The binder covered a mostly helical surface on a HEAT repeat domain-containing protein from Flavobacterium, along with a loop near that protein's N-terminus. All structures and binding effects described here were predicted by computer, and none was measured in a laboratory.

Target: MIYDNYLFKSKEEVIGLLNTGSSENIITALIGAVNGIDDWFWLEGLCLNYLHHTDFWVSKTAINSLGDIARIHKVLNVEKVLSELKLIKENKLSGLIRETVLDIELFVK

Starting minibinder, 81 residues: MEREILLRFLKKFIEENPDLKPYGISMIIEAKEDDFSFKPFALNNVSRLNSYKRAGLITEEQYKKLVKMIKETAEEIEKAQ

Predicted starting complex, target first:
């Protein structure tokens, strides 16, 4: 099994994976989109759409991907993203959320 | 079994990369969760390591080494099944 980093340059390819509804495809689509697509506004909206997914690992990937956007693209709508992260009540995600908020504050100018 | 193998690798990760100790501890906490699943864990952490590299927090050499550790963990888990 190969655990290489995904990179997608086509929004259409990303949307195709998301539309399958498969948790694995959604996870790879989010990761690959953040790595390959430059449109931070589109990427932010994509990640926010999946923050409250019923699959724990999809939600976790969405949060991790917001941190990746901050580190890679250095731009997010900070007020909107932080307010959305505060709505997440799952205790298992609190550590990741705290780290993600710190990274957004550190890297977004 | 998967958890034990992963925890052994994570302890080695911290020993070999003291500058990444907070990240390593975060991974250990995640690995101890009841709903832990190695495949999505590995995908998320490979992505995070790549973003660290792109942000200048780790070198390309460090990135390749750490990703290799994750891949070796996966291989050991498969052999233990």
């Amino acid at each position: 099994m190969i655990y290489d980093n995904y990179l997608f340059k086509s929004k259409e390819e990303v949307i195709g994976l998301l539309n399958t509804g498969s948790s694995e495809n959604i996870i790879t689509a989010l990761i690959g989109a953040v790595n390959g697509i430059d449109d931070w506004f589109w990427l932010e909206g994509l990640c926010l759409n999946y923050l409250h997914h019923t699959d724990f690992w999809v939600s976790k990937t969405a949060i991790n991907s917001l941190g990746d956007i901050a580190r890679i693209h250095k731009v997010l709508n900070v007020e909107k993203v932080l307010s959305e992260l505060k709505l997440i009540k799952e205790n298992k995600l609190s550590g990741l959320i705290r780290e993600t908020v710190l990274d957004i504050e550190l890297f977004v100018k | 079994m998967e958890r034990e193998i992963l925890l052994r690798f994570l302890k080695k990760f911290i020993e070999e990369n003291p500058d990444l100790k907070p990240y390593g501890i975060s991974m250990i906490i995640e690995a101890k969760e009841d709903d832990f699943s190695f495949k999505p864990f590995a995908l998320n952490n490979v992505s995070r390591l790549n973003s660290y590299k792109r942000a200048g927090l780790i070198t390309e050499e460090q990135y390749k080494k750490l990703v290799k550790m994750i891949k070796e963990t996966a291989e050991e888990i498969e052999k233990a099944q």

The binder's third helix made most of the contacts, running from the target's Tyr3 and Trp57 past Ile31 and Asp68 to Arg71 and Phe107. This design was the first baseline, the best so far against which each variant was compared.

Variant 1 combined F36Y, K39F, R48F and K71M, and ranked worse. Binder Lys39, Arg48 and Lys71 had formed salt bridges with the target's Glu24, Glu99 and Asp4, respectively. Their replacements packed against the target but could not pair with its acids, which may explain the loss. Binder position 36 only grazed the target's Trp57 in either form.

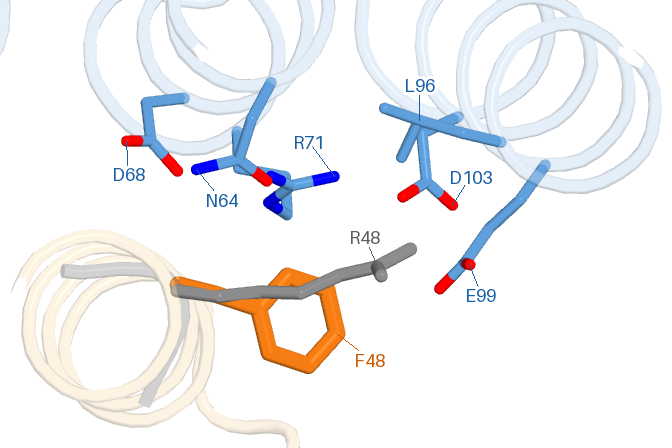
R48F near target Arg71 and Glu99, with the old side chain gray, the new one orange and target residues blue. Each close-up shows one of several predicted models, with close polar atoms joined by dashes; a bond that most other predictions lack is treated as absent in the text.

Variant 2, with K39E, P40Y and A42L, scored far below the baseline. Binder Glu39 faced the target's Glu24 with like charge, probably turning attraction into repulsion. The larger side chains at 40 and 42 kept the same partners, target Trp57 and Tyr3, while binder Glu30 lost its salt bridge to target Lys60.

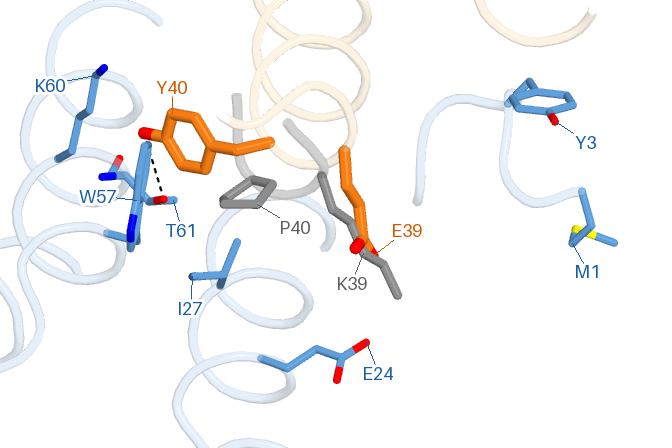
P40Y and K39E beside target Glu24, Trp57 and Lys60.

S37H, N50Y, S51D and R54L gave variant 3 a large predicted loss, and it could not be placed reliably. In the baseline, binder Asn50 and Arg54 hydrogen-bonded to the target's Asn35, and Ser51 to its Asp68 and Arg71. The mutations plausibly disrupted this polar network and brought an acid up against target Asp68.

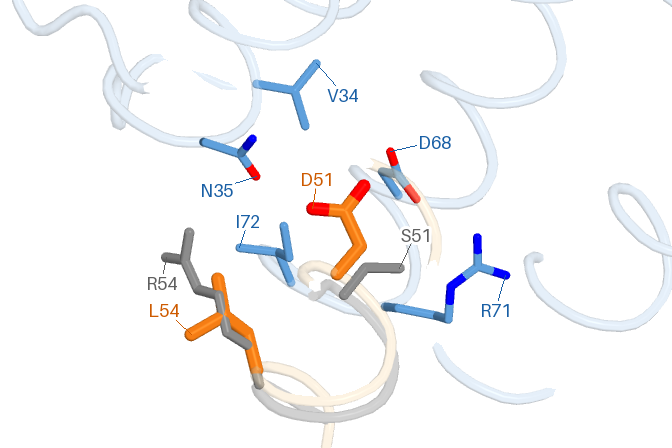
S51D and R54L laid onto the baseline pose, near target Asn35, Asp68 and Arg71.

Variant 4 carried E33W, F41D and A55W and ranked far worse, with no dependable binding geometry. Binder Phe41 had rested on the target's Trp57, and aspartate offers little to an aromatic face. Tryptophan may also have been too bulky where binder Ala55 met target Arg71 and Phe107.

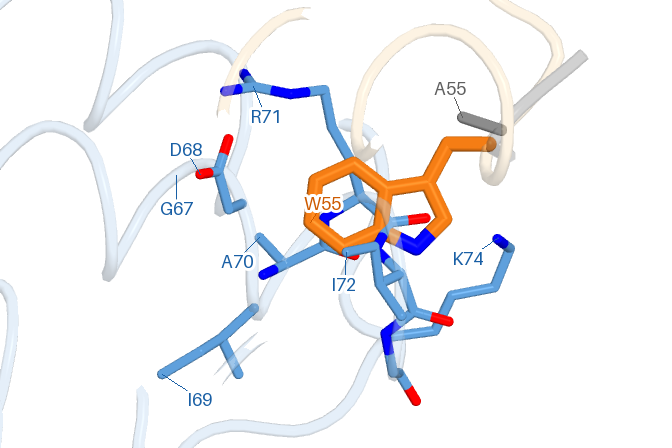
A55W on the baseline pose, beside target Arg71 and Ile72.

In variant 5, F38R, F41L, A42R and K71R produced a predicted loss. The binder shifted, and its positions 38, 42 and 71 all left the target's Tyr3. Binder Arg38 moved to target Trp57, where Leu41 still packed. Arg71 on the binder did not keep the salt bridge to target Asp4, suggesting that positive charge alone was insufficient there.

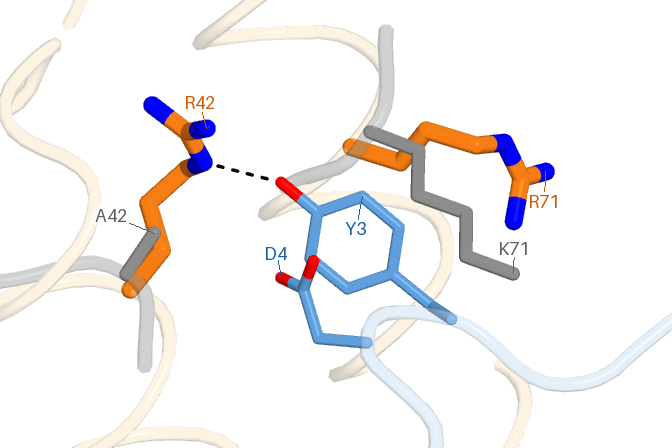
K71R and A42R with target Tyr3 and Asp4.

Variant 6 (K39M, L43R, N44F and A55F) ranked far below the baseline, and its placement was uncertain. It removed the charge that paired with the target's Glu24, the leucine on its Tyr6 and the amide that hydrogen-bonded to its Thr61. It also enlarged binder position 55, so no single cause stood out.

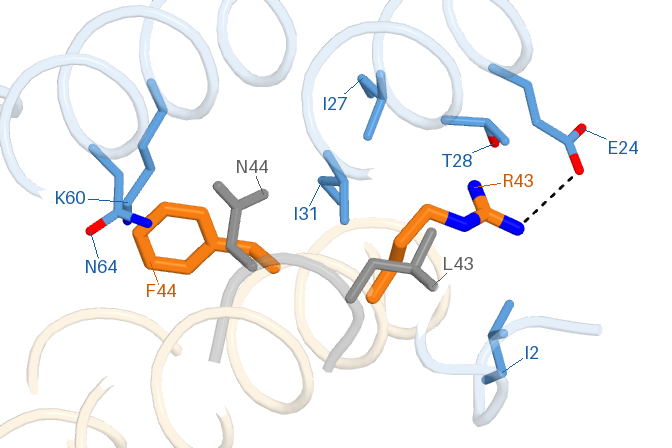
N44F and L43R near target Ile27, Thr28 and Ile31.

S26D, F38W and K71R made up variant 7, which scored below the baseline. Binder Trp38 still lay against the target's Tyr3, but the arginine at 71 again missed target Asp4, and Asp26 made no lasting contact. New packing on target Glu99 and Phe107 apparently did not offset this or the broken salt bridges to target Lys60 and Lys92.

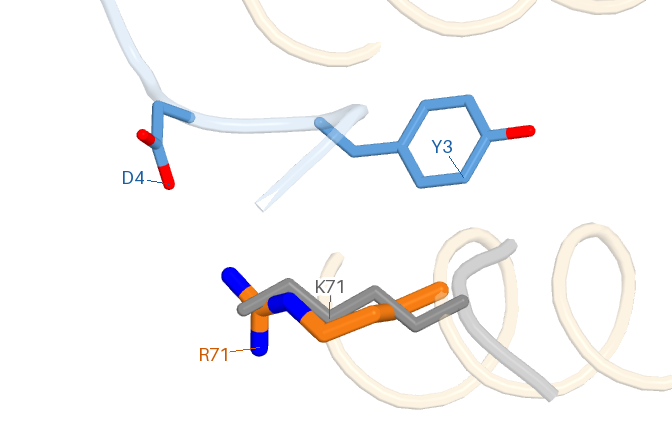
K71R alongside target Tyr3 and Asp4.

Variant 8 brought K39Y, F41L, N50D and A74R together for a large predicted loss. No trustworthy pose emerged. The original residues had touched the target's Glu24, Trp57, Asn5 and Asn35, and Tyr3, respectively. Aspartate at binder position 50 kept asparagine's shape but added charge and lacked its hydrogen-bond donor, one possible contributor.

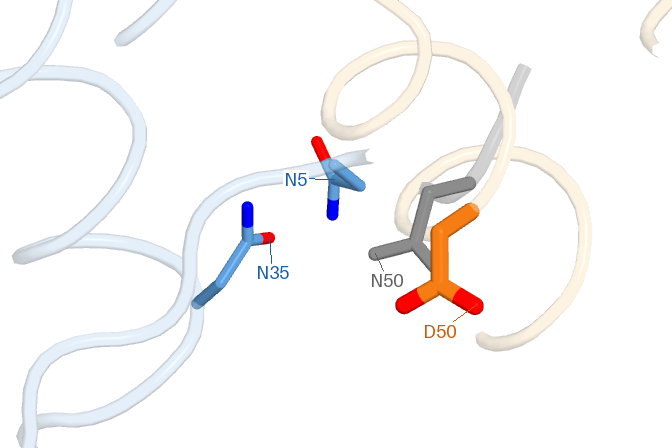
N50D overlaid on the baseline pose, with target Asn5 and Asn35.

With E30Q, S51E and R54K, variant 9 ranked far worse and found no convincing position on the target. Glutamine could not preserve binder Glu30's salt bridge to target Lys60. Glutamate at 51 was probably too long and too acidic beside target Asp68, and lysine may not have reproduced binder Arg54's bond to the backbone of target Asn35.

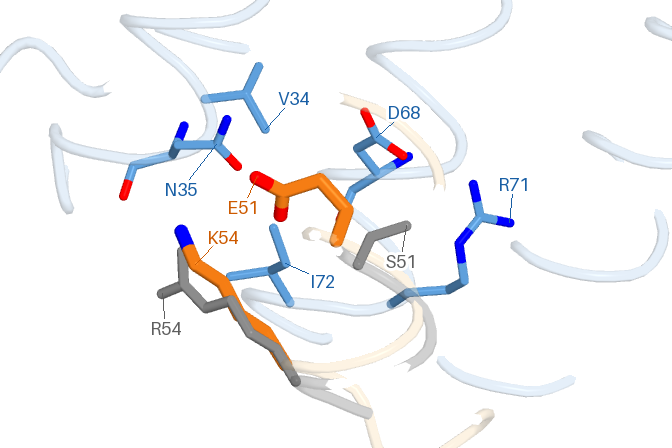
S51E and R54K placed on the baseline pose, near target Asn35, Asp68 and Ile72.

Variant 10 introduced S37D, S47M and R48K, and ranked better. Binder Ser47 had touched the target's Ile31 and hydrogen-bonded to Asp68. Methionine gave up that bond but spread across target Ile31, Val34, Asn35 and Asp68. Binder Asp37 packed on target Trp57, which serine had only brushed. Binder Lys48 packed on target Arg71, without the earlier arginine's close like-charge approach or its salt bridge to target Glu99. Broader packing and less repulsion may both have helped, and all three mutations entered the baseline.

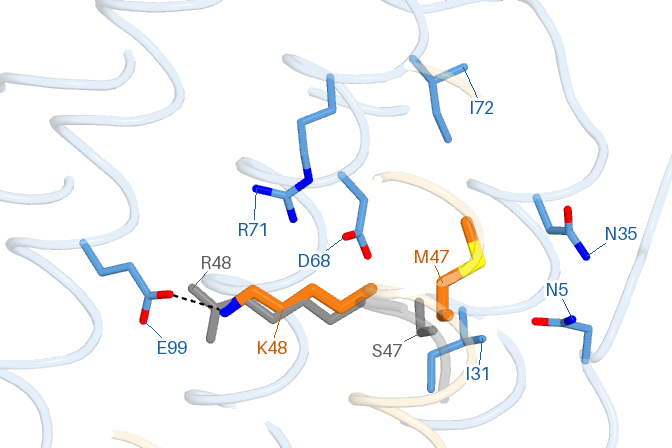
S47M and R48K among target Ile31, Asn35, Asp68, Arg71 and Glu99.

E30S, R54I and A55Y left variant 11 far below the new baseline, without a reliable pose. Serine lacked the charge to pair with the target's Lys60, and isoleucine's side chain could not hydrogen-bond to its Asn35. Tyrosine, like the earlier aromatics at binder position 55, may have crowded target Arg71 and Phe107.

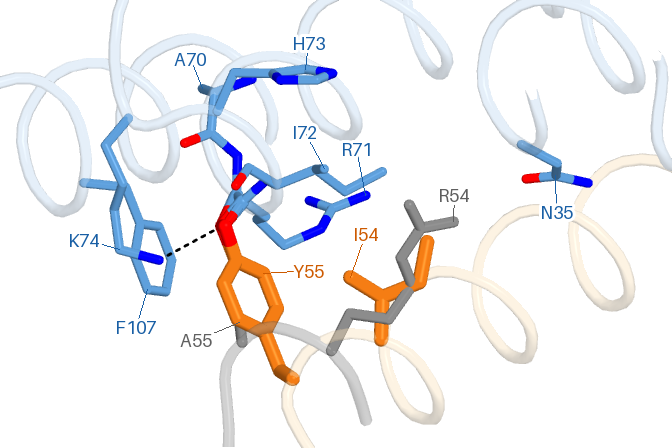
A55Y and R54I near target Asn35, Arg71 and Phe107.

Variant 12, carrying L43H, S51M, Y63T and K71R, showed a large predicted loss and an unresolved binding mode. Binder Leu43, Tyr63 and Lys71 had all engaged the target's N-terminal loop, at Tyr6, Asn5, and Tyr3 and Asp4. Methionine at 51 was uncharged, hinting that size or lost hydrogen bonds could also matter there.

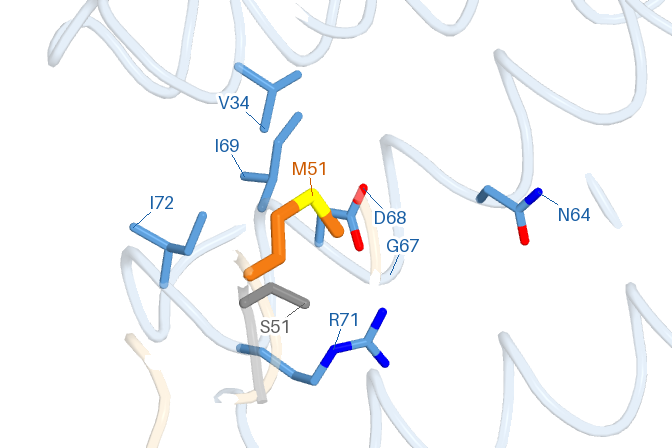
S51M superimposed on the baseline pose, beside target Asp68, Arg71 and Ile72.

Variant 13 took E33M, P40A and S51R and scored far below the baseline. Its pose was likewise doubtful. Binder Glu33 had by then formed a salt bridge to the target's Lys60, and Pro40 sat on its Trp57. Arginine at 51 might have complemented target Asp68, but probably lacked room and risked repelling target Arg71.

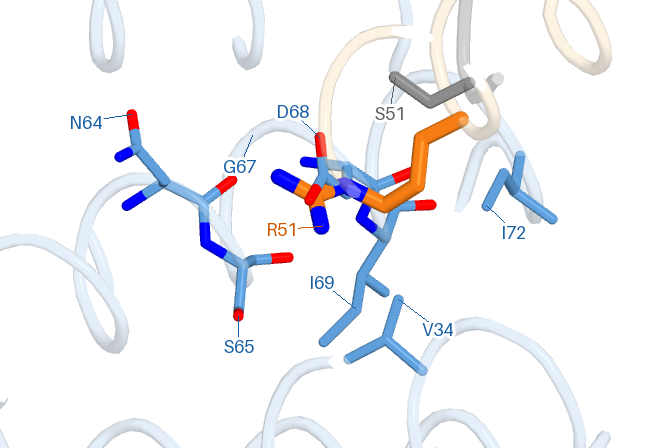
S51R on the baseline pose, near target Asn64, Asp68 and Ile72.

A large predicted loss followed E30V, N44Y, V46W and R54V in variant 14, which could not be positioned with confidence. Three mutations traded polar side chains for greasier ones where the binder had bonded to the target's Lys60, Thr61, Asn64 and Asn35. Leaving those partners unsatisfied was a plausible cost. Binder Val46 had been only a marginal contact.

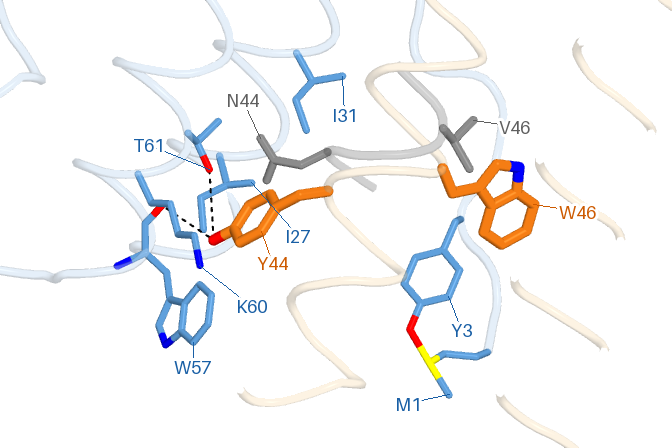
N44Y and V46W with target Tyr3, Ile31 and Thr61.

Variant 15 (F38W, F41E, N50M and E78A) ranked far worse. Binder Glu41 stayed on the target's Trp57 and gained a salt bridge to Lys60, but binder Glu30 and Glu33 lost theirs, so the new acid seemed to displace existing partners. Binder Trp38 left target Tyr3, and Met50 lost asparagine's contact with target Asn5 and bond to Asn35. Position 78 stayed off the interface.

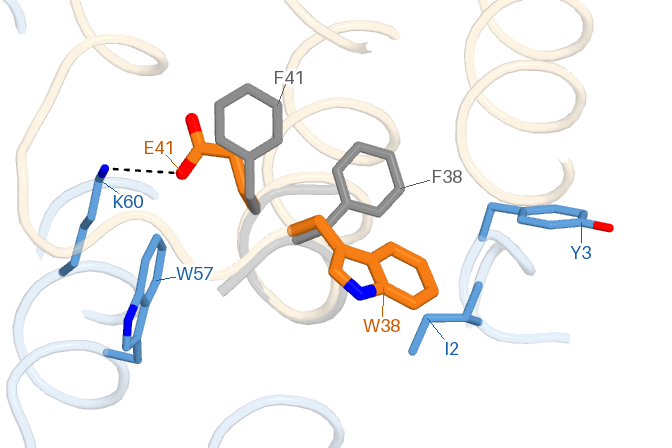
F41E and F38W near target Tyr3, Trp57 and Lys60.

E33I, F38S, K39R and S51R put variant 16 far below the baseline, with no credible pose. The first two removed an acid paired with the target's Lys60 and a ring resting on its Tyr3. K39R preserved the charge facing target Glu24, while S51R again placed a long side chain in a seemingly tight site.

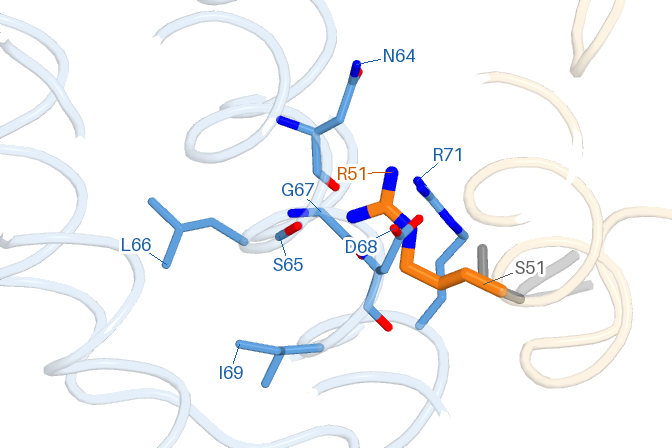
S51R laid onto the baseline pose, near target Gly67, Asp68 and Arg71.

Variant 17 combined I25E, D35G, M47S and K79E for a predicted gain and became the baseline. The restored binder Ser47 regained its hydrogen bond to the target's Asp68, so methionine was not required there. Binder Gly35 kept the backbone bond to target Trp57 but lost aspartate's salt bridge to Lys92. Binder Lys48 now packed on target Asn64, and Tyr52 hydrogen-bonded to target Glu99. Positions 25 and 79 made no stable target contact, and the contacts did not fully explain the gain.

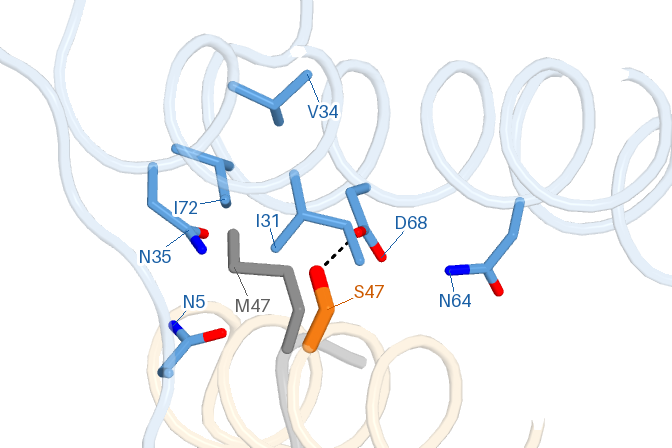
M47S among target Ile31, Asn35 and Asp68.

Variant 17 was the best design overall. It retained I25E, D35G, S37D, R48K and K79E, ranked far better than the start and had a confidently predicted interface.

Final design: MEREILLRFLKKFIEENPDLKPYGESMIIEAKEDGFDFKPFALNNVSKLNSYKRAGLITEEQYKKLVKMIKETAEEIEEAQ

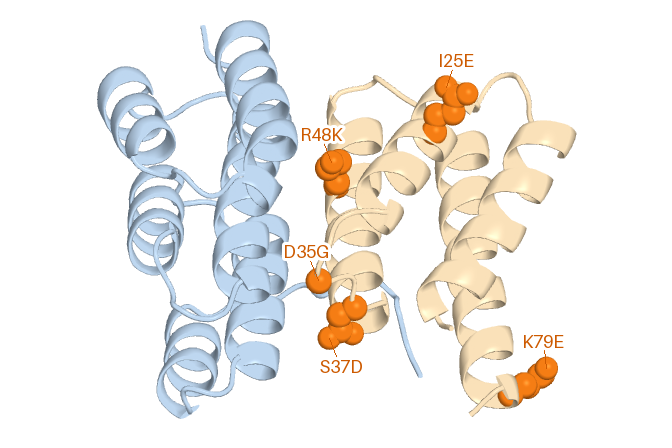
The final complex, with the target pale blue, the binder pale orange and side chains that differ from the start as orange spheres.

Because mutations always came in groups, the preferences at individual positions remained inferences. The predictions favored a third helix with small residues where it lay closest to the target: Ser51 bonding to target Asp68 and Arg71, and Ala55 against target Arg71 and Phe107. Nearby, they favored polar Asn44 at target Thr61, Asn50 at target Asn5 and Arg54 at the backbone of target Asn35. Binder position 47 accepted serine or methionine against target Ile31.

The target's aromatic residues were best served by nonpolar packing, from binder Pro40 and Phe41 on Trp57, Phe38 and Ala42 on Tyr3, and Leu43 on Tyr6. The favored charges were binder Glu30 and Glu33 opposite target Lys60, and lysines at 39, 48 and 71 opposite target Glu24, Glu99 and Asp4. The predictions argued against larger residues at binder positions 51 and 55, acids at 39 and 41, arginine at 71, and trading these polar contacts for hydrophobic bulk.